Side-chain swaps in a minibinder against a Bauldia litoralis response regulator

The starting design is an 80-residue minibinder: PREELRRAMMRLATPEQRKLVDPMVKFVERQLGPKGQRALIKLIEKYESLDEVIELLSKGNKMEPEEFAALVEKKLREAQ

Its target is a response regulator receiver domain-containing protein from Bauldia litoralis, or possibly one domain of it: MKRTAGGPLSGLSVLIVEDEFLIAVEAQRIIEEAGAASAWPVNSVDAARKHLANQSVDVVILDMRLGDGDSGGLMAELLACGTPFVIASGLAMTHSHAAVVVMKPYRDIDLVDAILATMASSRNS

Predicted structure:
């Protein structure tokens, strides 16, 4: 195993909500190479809700343009629960909720930094 | 089956694509049961590029698991 234990995301469980295949697998690679305990891609809001109901998750990577159209609803649920998340967007946009945003296509370091930023702003919320 | 999937995809991967193989294998393991995985391995043996695998998995990502398994079987029959 060549992945480095103790990387910047060491110990984290990450849920990736992304319906475009290559984007999802690239995100998984980035997060795993950064040392995450798990990186689990799902392709819909419904699948994300099922995963969250059954598994502990430290941070969610949320694509705002999912095919089933309910990214906003999931975002509201994450906010209400205090679960850290990063918005992945193909458009240069600022969300009104002061959410951490990473622009697609993102560099490895941009995704890792966004995860760390949202984790740092979450304090027992 | 994991190692067999990995080897089948690595045979087709360019040096730049090698980093995608492990996450692609994990995707297959989540989406297909053992029978579907065996069918996919046989189908990949007939491919000449990883781009063909990526295209297939991209389609499968938009399908229910049973639908994707049926697509793999269909393409395997067509390739034989």
């Amino acid at each position: 195993m060549k992945r480095t234990a103790g990387g910047p995301l060491s110990g984290l469980s990450v849920l990736i909500v992304e319906d475009e295949f290559l984007i999802a697998v690239e995100a998984q690679r980035i997060i795993e190479e950064a040392g995450a305990a798990s990186a689990w891609p799902v392709n819909s809001v419904d699948a994300a809700r099922k995963h969250l109901a059954n598994q502990s998750v430290d941070v969610v990577i949320l694509d705002m343009r999912l095919g089933d159209g309910d990214s906003g609803g999931l975002m509201a649920e994450l906010l209400a629960c205090g679960t850290p998340f990063v918005i992945a967007s193909g458009l240069a946009m600022t969300h009104s909720h002061a959410a951490v945003v990473v622009m697609k296509p993102y560099r490895d370091i941009d995704l890792v930094d966004a995860i760390l930023a949202t984790m740092a702003s979450s304090r027992n919320s | 089956p994991r190692e067999e999937l990995r080897r089948a995809m690595m045979r087709l991967a360019t040096p730049e694509q090698r980093k995608l193989v492990d996450p692609m294998v994990k995707f297959v393991e989540r989406q297909l049961g053992p029978k579907g995985q065996r069918a996919l391995i046989k189908l990949i043996e007939k491919y000449e590029s990883l781009d063909e695998v990526i295209e297939l998995l991209s389609k499968g990502n938009k399908m229910e698991p049973e639908e994707f398994a049926a697509l793999v079987e269909k393409k395997l029959r067509e390739a034989q």

All structures and effects described here come from computation, not experiment.

The binder meets the target with helices 2 and 4. Binder Met24, Phe27, Leu57 and Asn61 surround target Phe21, and Asn61 also forms hydrogen bonds with target Asp19 and Asn43. Binder Pro23 rests on target Val25, binder Ile54 on target Leu22, and binder Arg30 on target Trp40 and Pro41. Binder Lys26 forms a salt bridge with target Glu32, while binder Lys19 lies against the similarly charged target Arg29. Each candidate makes its swaps in the running best, initially this design.

1. Problem: Explain how P23F changes binding to the target. Solution: It is predicted to erode binding severely. Binder Pro23 in helix 2 sits against target Val25, but with phenylalanine there is no reliable placement of the binder. The ring may be too large for this spot.

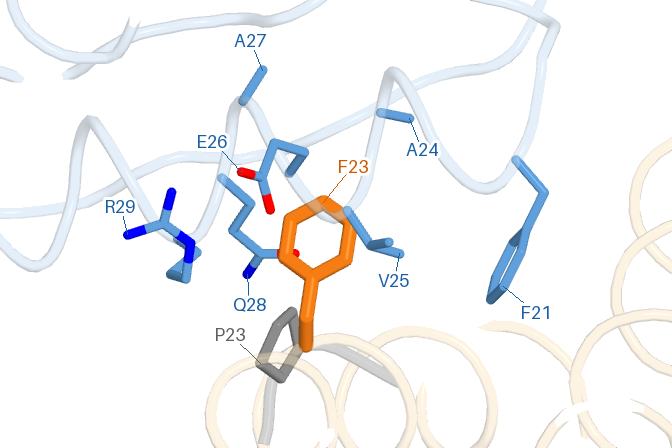
P23F is overlaid on the earlier pose near target Val25, Gln28 and Arg29, with the old side chain gray, the new one orange and target residues blue. Throughout, dashed lines are the polar contacts of just the one model drawn; some don't hold up in repeat predictions, and the text doesn't count them.

2. Problem: What does L20F+N61T do to binding? Solution: It greatly weakens predicted binding. Beforehand, binder Leu20 only grazes target Leu22, Val25 and Glu26, while binder Asn61 supplies hydrogen bonds and packing. The candidate's pose is uncertain, and the two effects cannot be separated here.

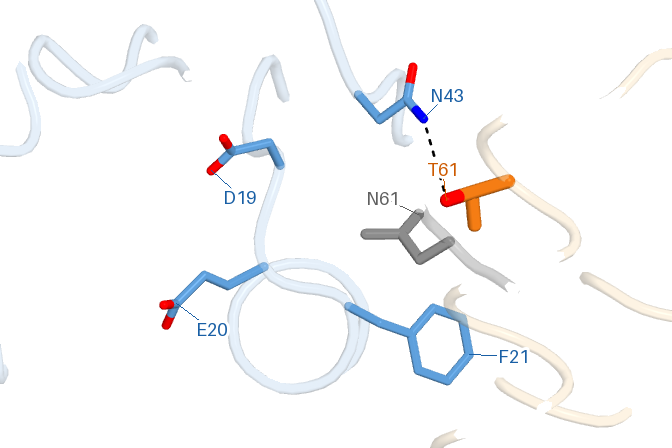
N61T is shown with target Asp19, Glu20, Phe21 and Asn43.

3. Problem: Does M24I+R30Y favour binding or disfavour it? Solution: It strongly disfavours modelled binding. The swaps alter contacts with target Phe21 and with target Trp40 and Pro41 at once, and no trustworthy complex emerges. Either swap, or both, could be responsible.

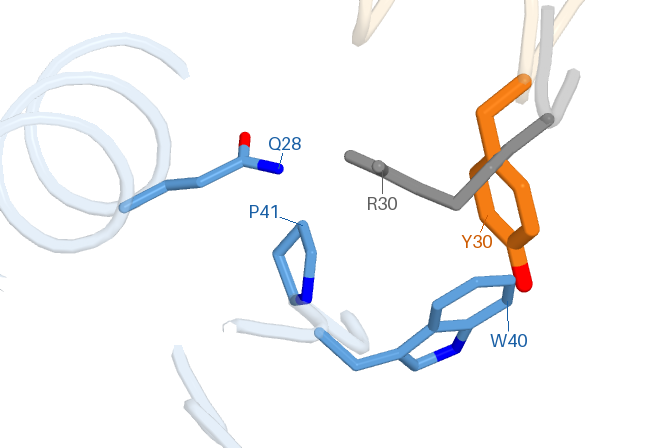
R30Y is shown with target Gln28, Trp40 and Pro41.

4. Problem: Does F27V give better affinity than the running best has? Solution: No, predicted affinity is far poorer. Binder Phe27 lies against target Phe21, and with valine the binder finds no dependable pose. A short, branched side chain probably cannot replace the contact between the rings.

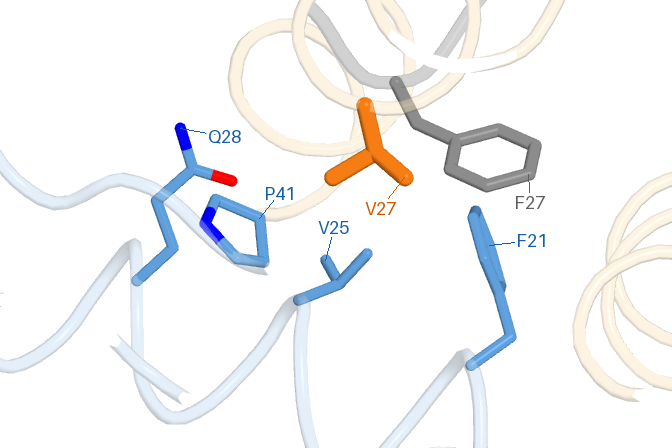
F27V is shown with target Phe21, Val25, Gln28 and Pro41.

5. Problem: Is R30V deleterious to binding? Solution: Yes, it is predicted to be. Binder Arg30 reaches target Trp40 and Pro41, whereas valine keeps no lasting contact, presumably because it is too short. A new salt bridge from binder Lys62 to target Glu20 does not make up the difference.

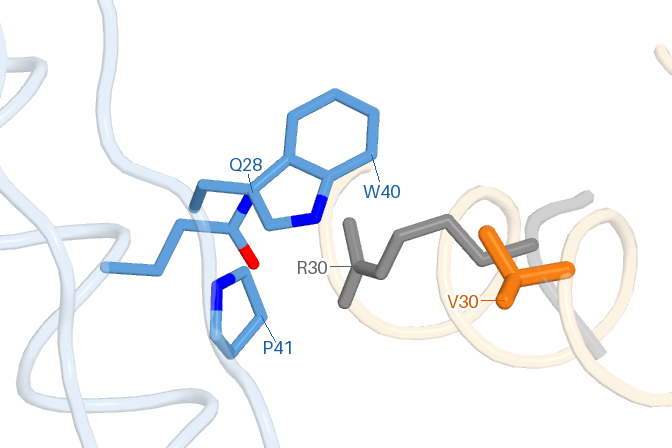
R30V is shown with target Gln28, Trp40 and Pro41.

6. Problem: Explain briefly how L20W changes binding. Solution: It sharply erodes computed binding. Where leucine makes only glancing contact, tryptophan presses on target Leu22 and Val25 and hydrogen-bonds to target Glu26. Binder Lys19 also gains a salt bridge to that glutamate, and binder Pro23 meets target Arg29. These gains leave the decline unexplained: more contact need not mean a better design.

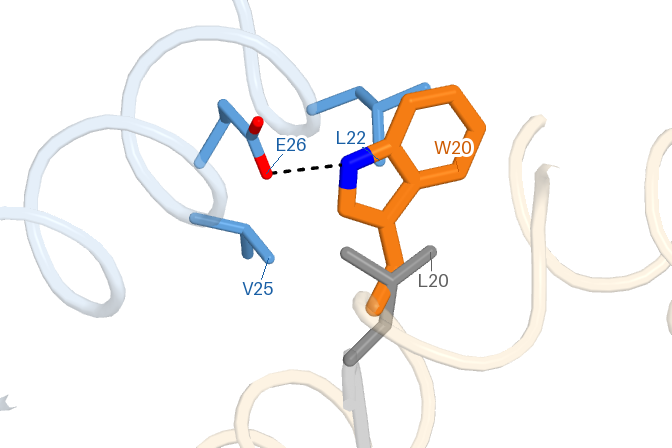
L20W is shown with target Leu22, Val25 and Glu26.

7. Problem: What does F27E do to binding? Solution: It is expected to weaken binding greatly. A carboxylate replaces the binder ring beside target Phe21, and the pose becomes uncertain. As with valine, losing aromatic packing is a likely cause, and burying a charge could add to the cost.

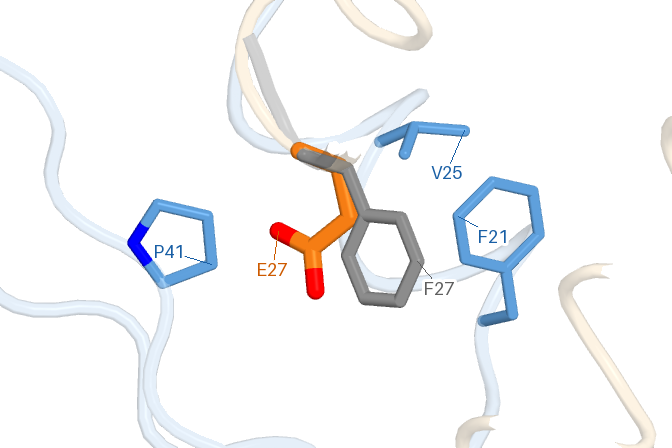
F27E is overlaid on the earlier pose beside target Phe21, Val25 and Pro41.

8. Problem: Does F27W+N61W favour binding or disfavour it? Solution: It favours predicted binding and becomes the running best. Binder Trp27 keeps the contact with target Phe21. Binder Trp61, in helix 4, retains the asparagine's hydrogen bonds, adds one to the backbone of target Glu18, and extends its packing from target Phe21 to Ala24, Pro41, Val42 and Asn43. Binder Arg30 loses touch with target Pro41. Tryptophan's broad ring and hydrogen-bond donor plausibly suit this partly polar patch, though neither swap is tested alone.

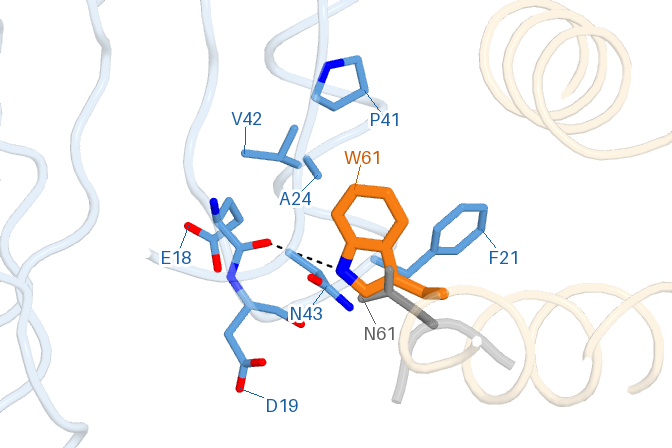
N61W is shown with target Glu18, Asp19, Phe21, Ala24, Pro41, Val42 and Asn43.

9. Problem: Does R30W give better affinity than the running best has? Solution: No, predicted affinity is about equal, so binder Arg30 stays. Tryptophan keeps the contact with target Trp40 and regains target Pro41. Together with the valine result, this suggests that reach matters more than charge here.

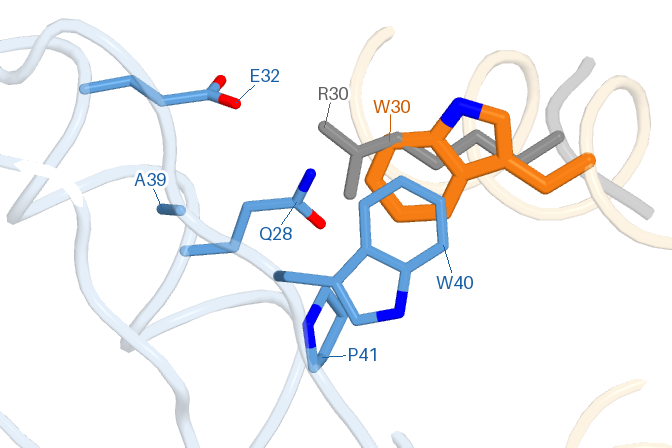
R30W is shown with target Gln28, Glu32, Trp40 and Pro41.

10. Problem: Is M24Y deleterious to binding? Solution: Yes, severely so in the prediction. Tyrosine keeps methionine's contact with target Phe21 and adds target Val25, while binder Trp61 picks up target Glu20. The contacts reveal no cause, though a rigid ring may fit less easily than a flexible chain.

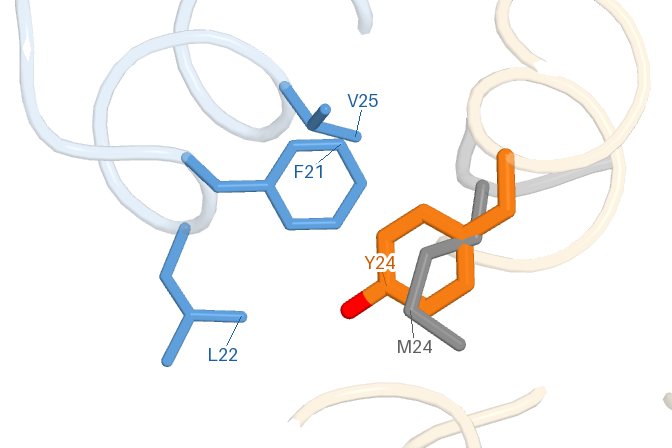
M24Y is shown with target Phe21, Leu22 and Val25.

11. Problem: Explain how M24Q changes binding. Solution: It leaves predicted binding about as it is, and binder Met24 stays. Glutamine rests on target Phe21 as methionine does. Their similar length and flexibility seem to count for more than their different polarity.

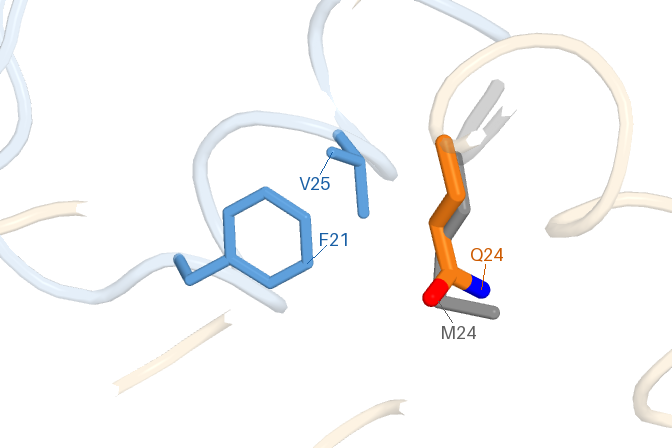
M24Q is shown with target Phe21 and Val25.

12. Problem: What does S58Y do to binding? Solution: It greatly weakens modelled binding. Binder Ser58 in helix 4 hardly reaches target Phe21, whereas tyrosine packs against it. Binder Met24 and Lys26 gain packing with target Val25 and Glu32 respectively, but binder Trp61 loses its hydrogen bond to target Glu18. The added bulk may disturb how that tryptophan sits.

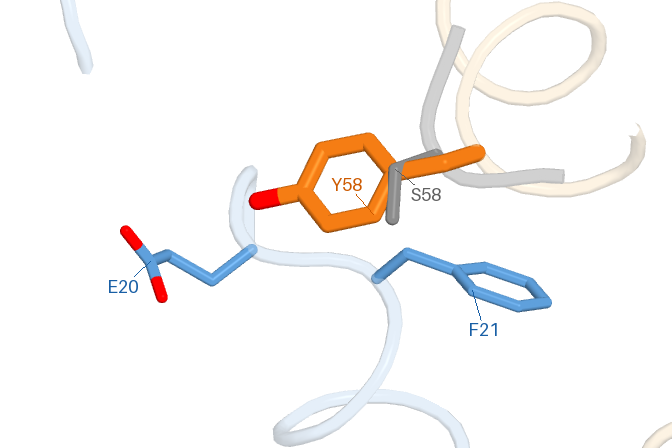
S58Y is shown with target Glu20 and Phe21.

13. Problem: Does L20Q favour binding or disfavour it? Solution: Neither, the prediction suggests. Binder Leu20 skims target Leu22 and Glu26, and glutamine settles more closely on the former without evident benefit. The running best stands.

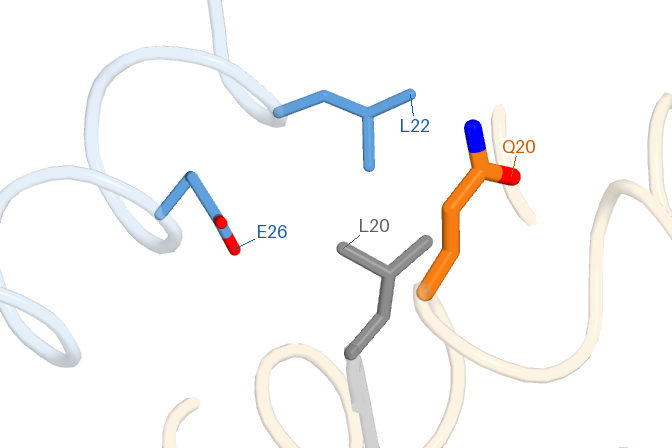
L20Q is shown with target Leu22 and Glu26.

14. Problem: Does L20F give better affinity than the running best has? Solution: No, computed affinity is about equal, so binder Leu20 stays. Phenylalanine turns the light touches on target Leu22 and Glu26 into packing. Its tolerance here casts suspicion on N61T in candidate 2, although the surrounding design has since changed.

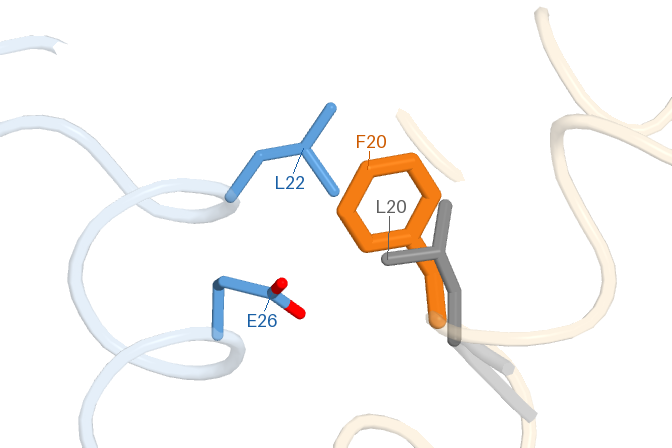
L20F is shown with target Leu22 and Glu26.

15. Problem: Is R6E deleterious to binding? Solution: No, it is predicted to be advantageous and joins the running best. Neither side chain at this helix 1 position holds a contact with the target. Binder Asp22 now lies near target Glu32, a like-charge pairing that does not explain the gain. An indirect effect on the binder's fold or overall charge is possible.

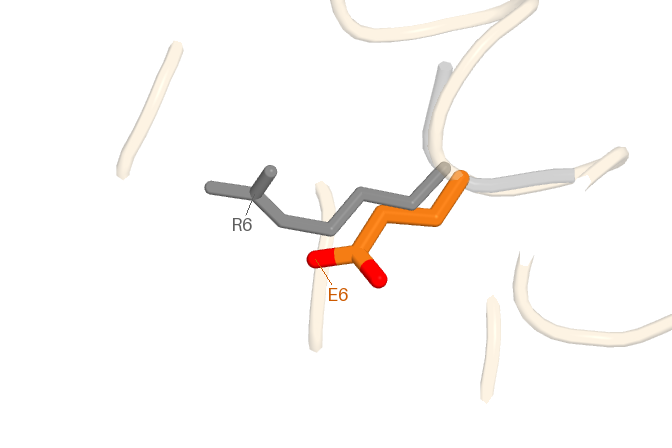
R6E is shown with no target residue close enough to draw.

16. Problem: Explain briefly how L20V changes binding. Solution: It leaves expected binding essentially unchanged, and the swap is not kept. Binder Leu20 now rests on target Glu26, and valine contacts both that residue and target Leu22. Extra packing here again brings no clear reward.

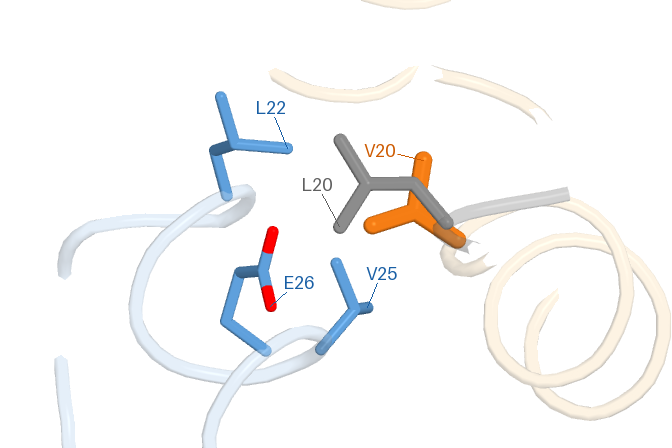
L20V is shown with target Leu22, Val25 and Glu26.

17. Problem: What does L57V do to binding? Solution: It sharply weakens predicted binding. Valine in helix 4 still meets target Phe21, but binder Lys26 loses its salt bridge to target Glu32, and binder Asp22 also moves away from that glutamate. Binder Lys62 gains a salt bridge to target Glu20. The shorter side chain may keep its contact only by shifting the binder.

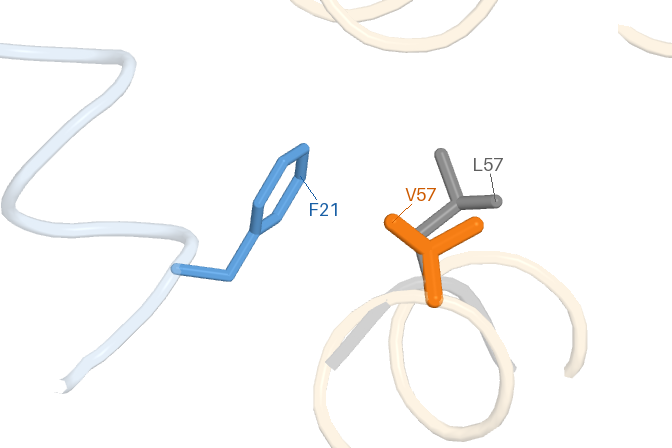
L57V is shown with target Phe21.

18. Problem: Does S58D+K62E favour binding or disfavour it? Solution: It disfavours computed binding. Binder Asp58 replaces serine's faint contact with packing on target Phe21 and a hydrogen bond to its backbone. Binder Lys62 brushes target Asp19 and Asn43, while glutamate brushes only the latter. Added negative charge near target Asp19 and Glu20 may be the cost, but neither swap is isolated.

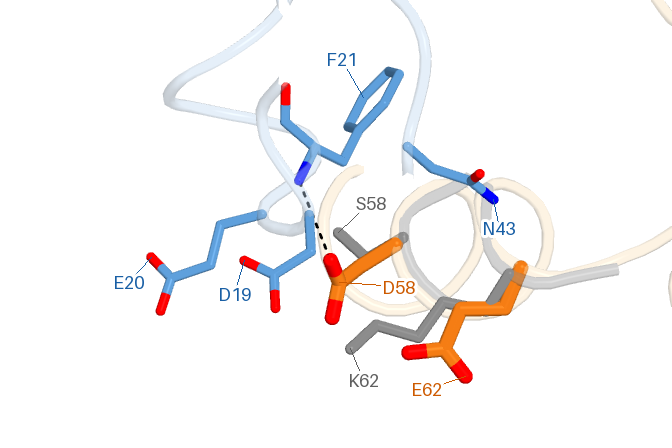
S58D+K62E is shown with target Asp19, Glu20, Phe21 and Asn43.

19. Problem: Does P23T give better affinity than the running best has? Solution: Yes, predicted affinity is better, and the swap is kept. Threonine retains proline's contact with target Val25 and adds target Gln28, while binder Leu20 gains packing on target Val25. A compact side chain apparently fits where phenylalanine does not, and restoring the backbone NH that proline lacks may help helix 2.

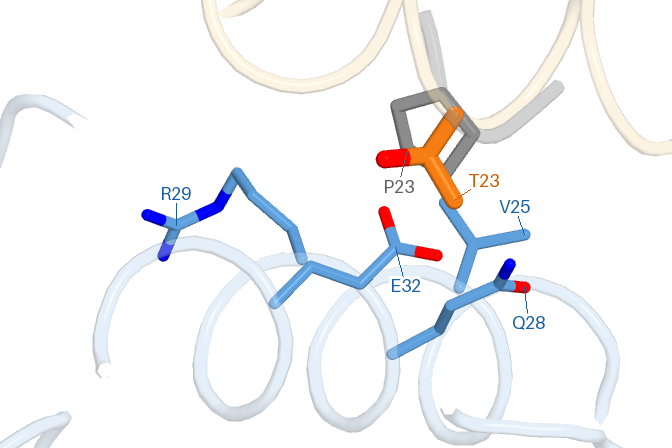
P23T is shown with target Val25, Gln28, Arg29 and Glu32.

The best design overall carries R6E+P23T+F27W+N61W, has a confidently modelled interface, and is predicted to bind far better than the start: PREELERAMMRLATPEQRKLVDTMVKWVERQLGPKGQRALIKLIEKYESLDEVIELLSKGWKMEPEEFAALVEKKLREAQ

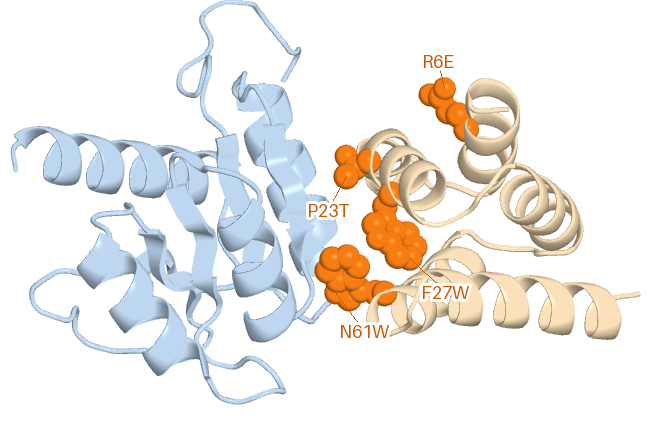
The whole final complex is shown with the target pale blue, the binder pale orange and the side chains that differ from the start as orange spheres.

The predictions favour a binder that encloses target Phe21 with an aromatic ring at binder position 27, leucine at 57, a flexible methionine or glutamine at 24, and tryptophan at 61, which also hydrogen-bonds to the target's backbone. The tryptophans at 27 and 61 are supported only as a pair. Elsewhere on the binder, they favour compact threonine at 23 against target Val25 and Gln28, enough reach at 30 to meet target Trp40, and, for unclear reasons, glutamate at 6. Binder position 20 tolerates several side chains, though tryptophan fares badly in the starting design. The predictions argue against bulky rings at binder positions 23, 24 and 58, valine at 27, 30 or 57, glutamate at 27, and paired acids at 58 and 62 beside the target's acidic loop.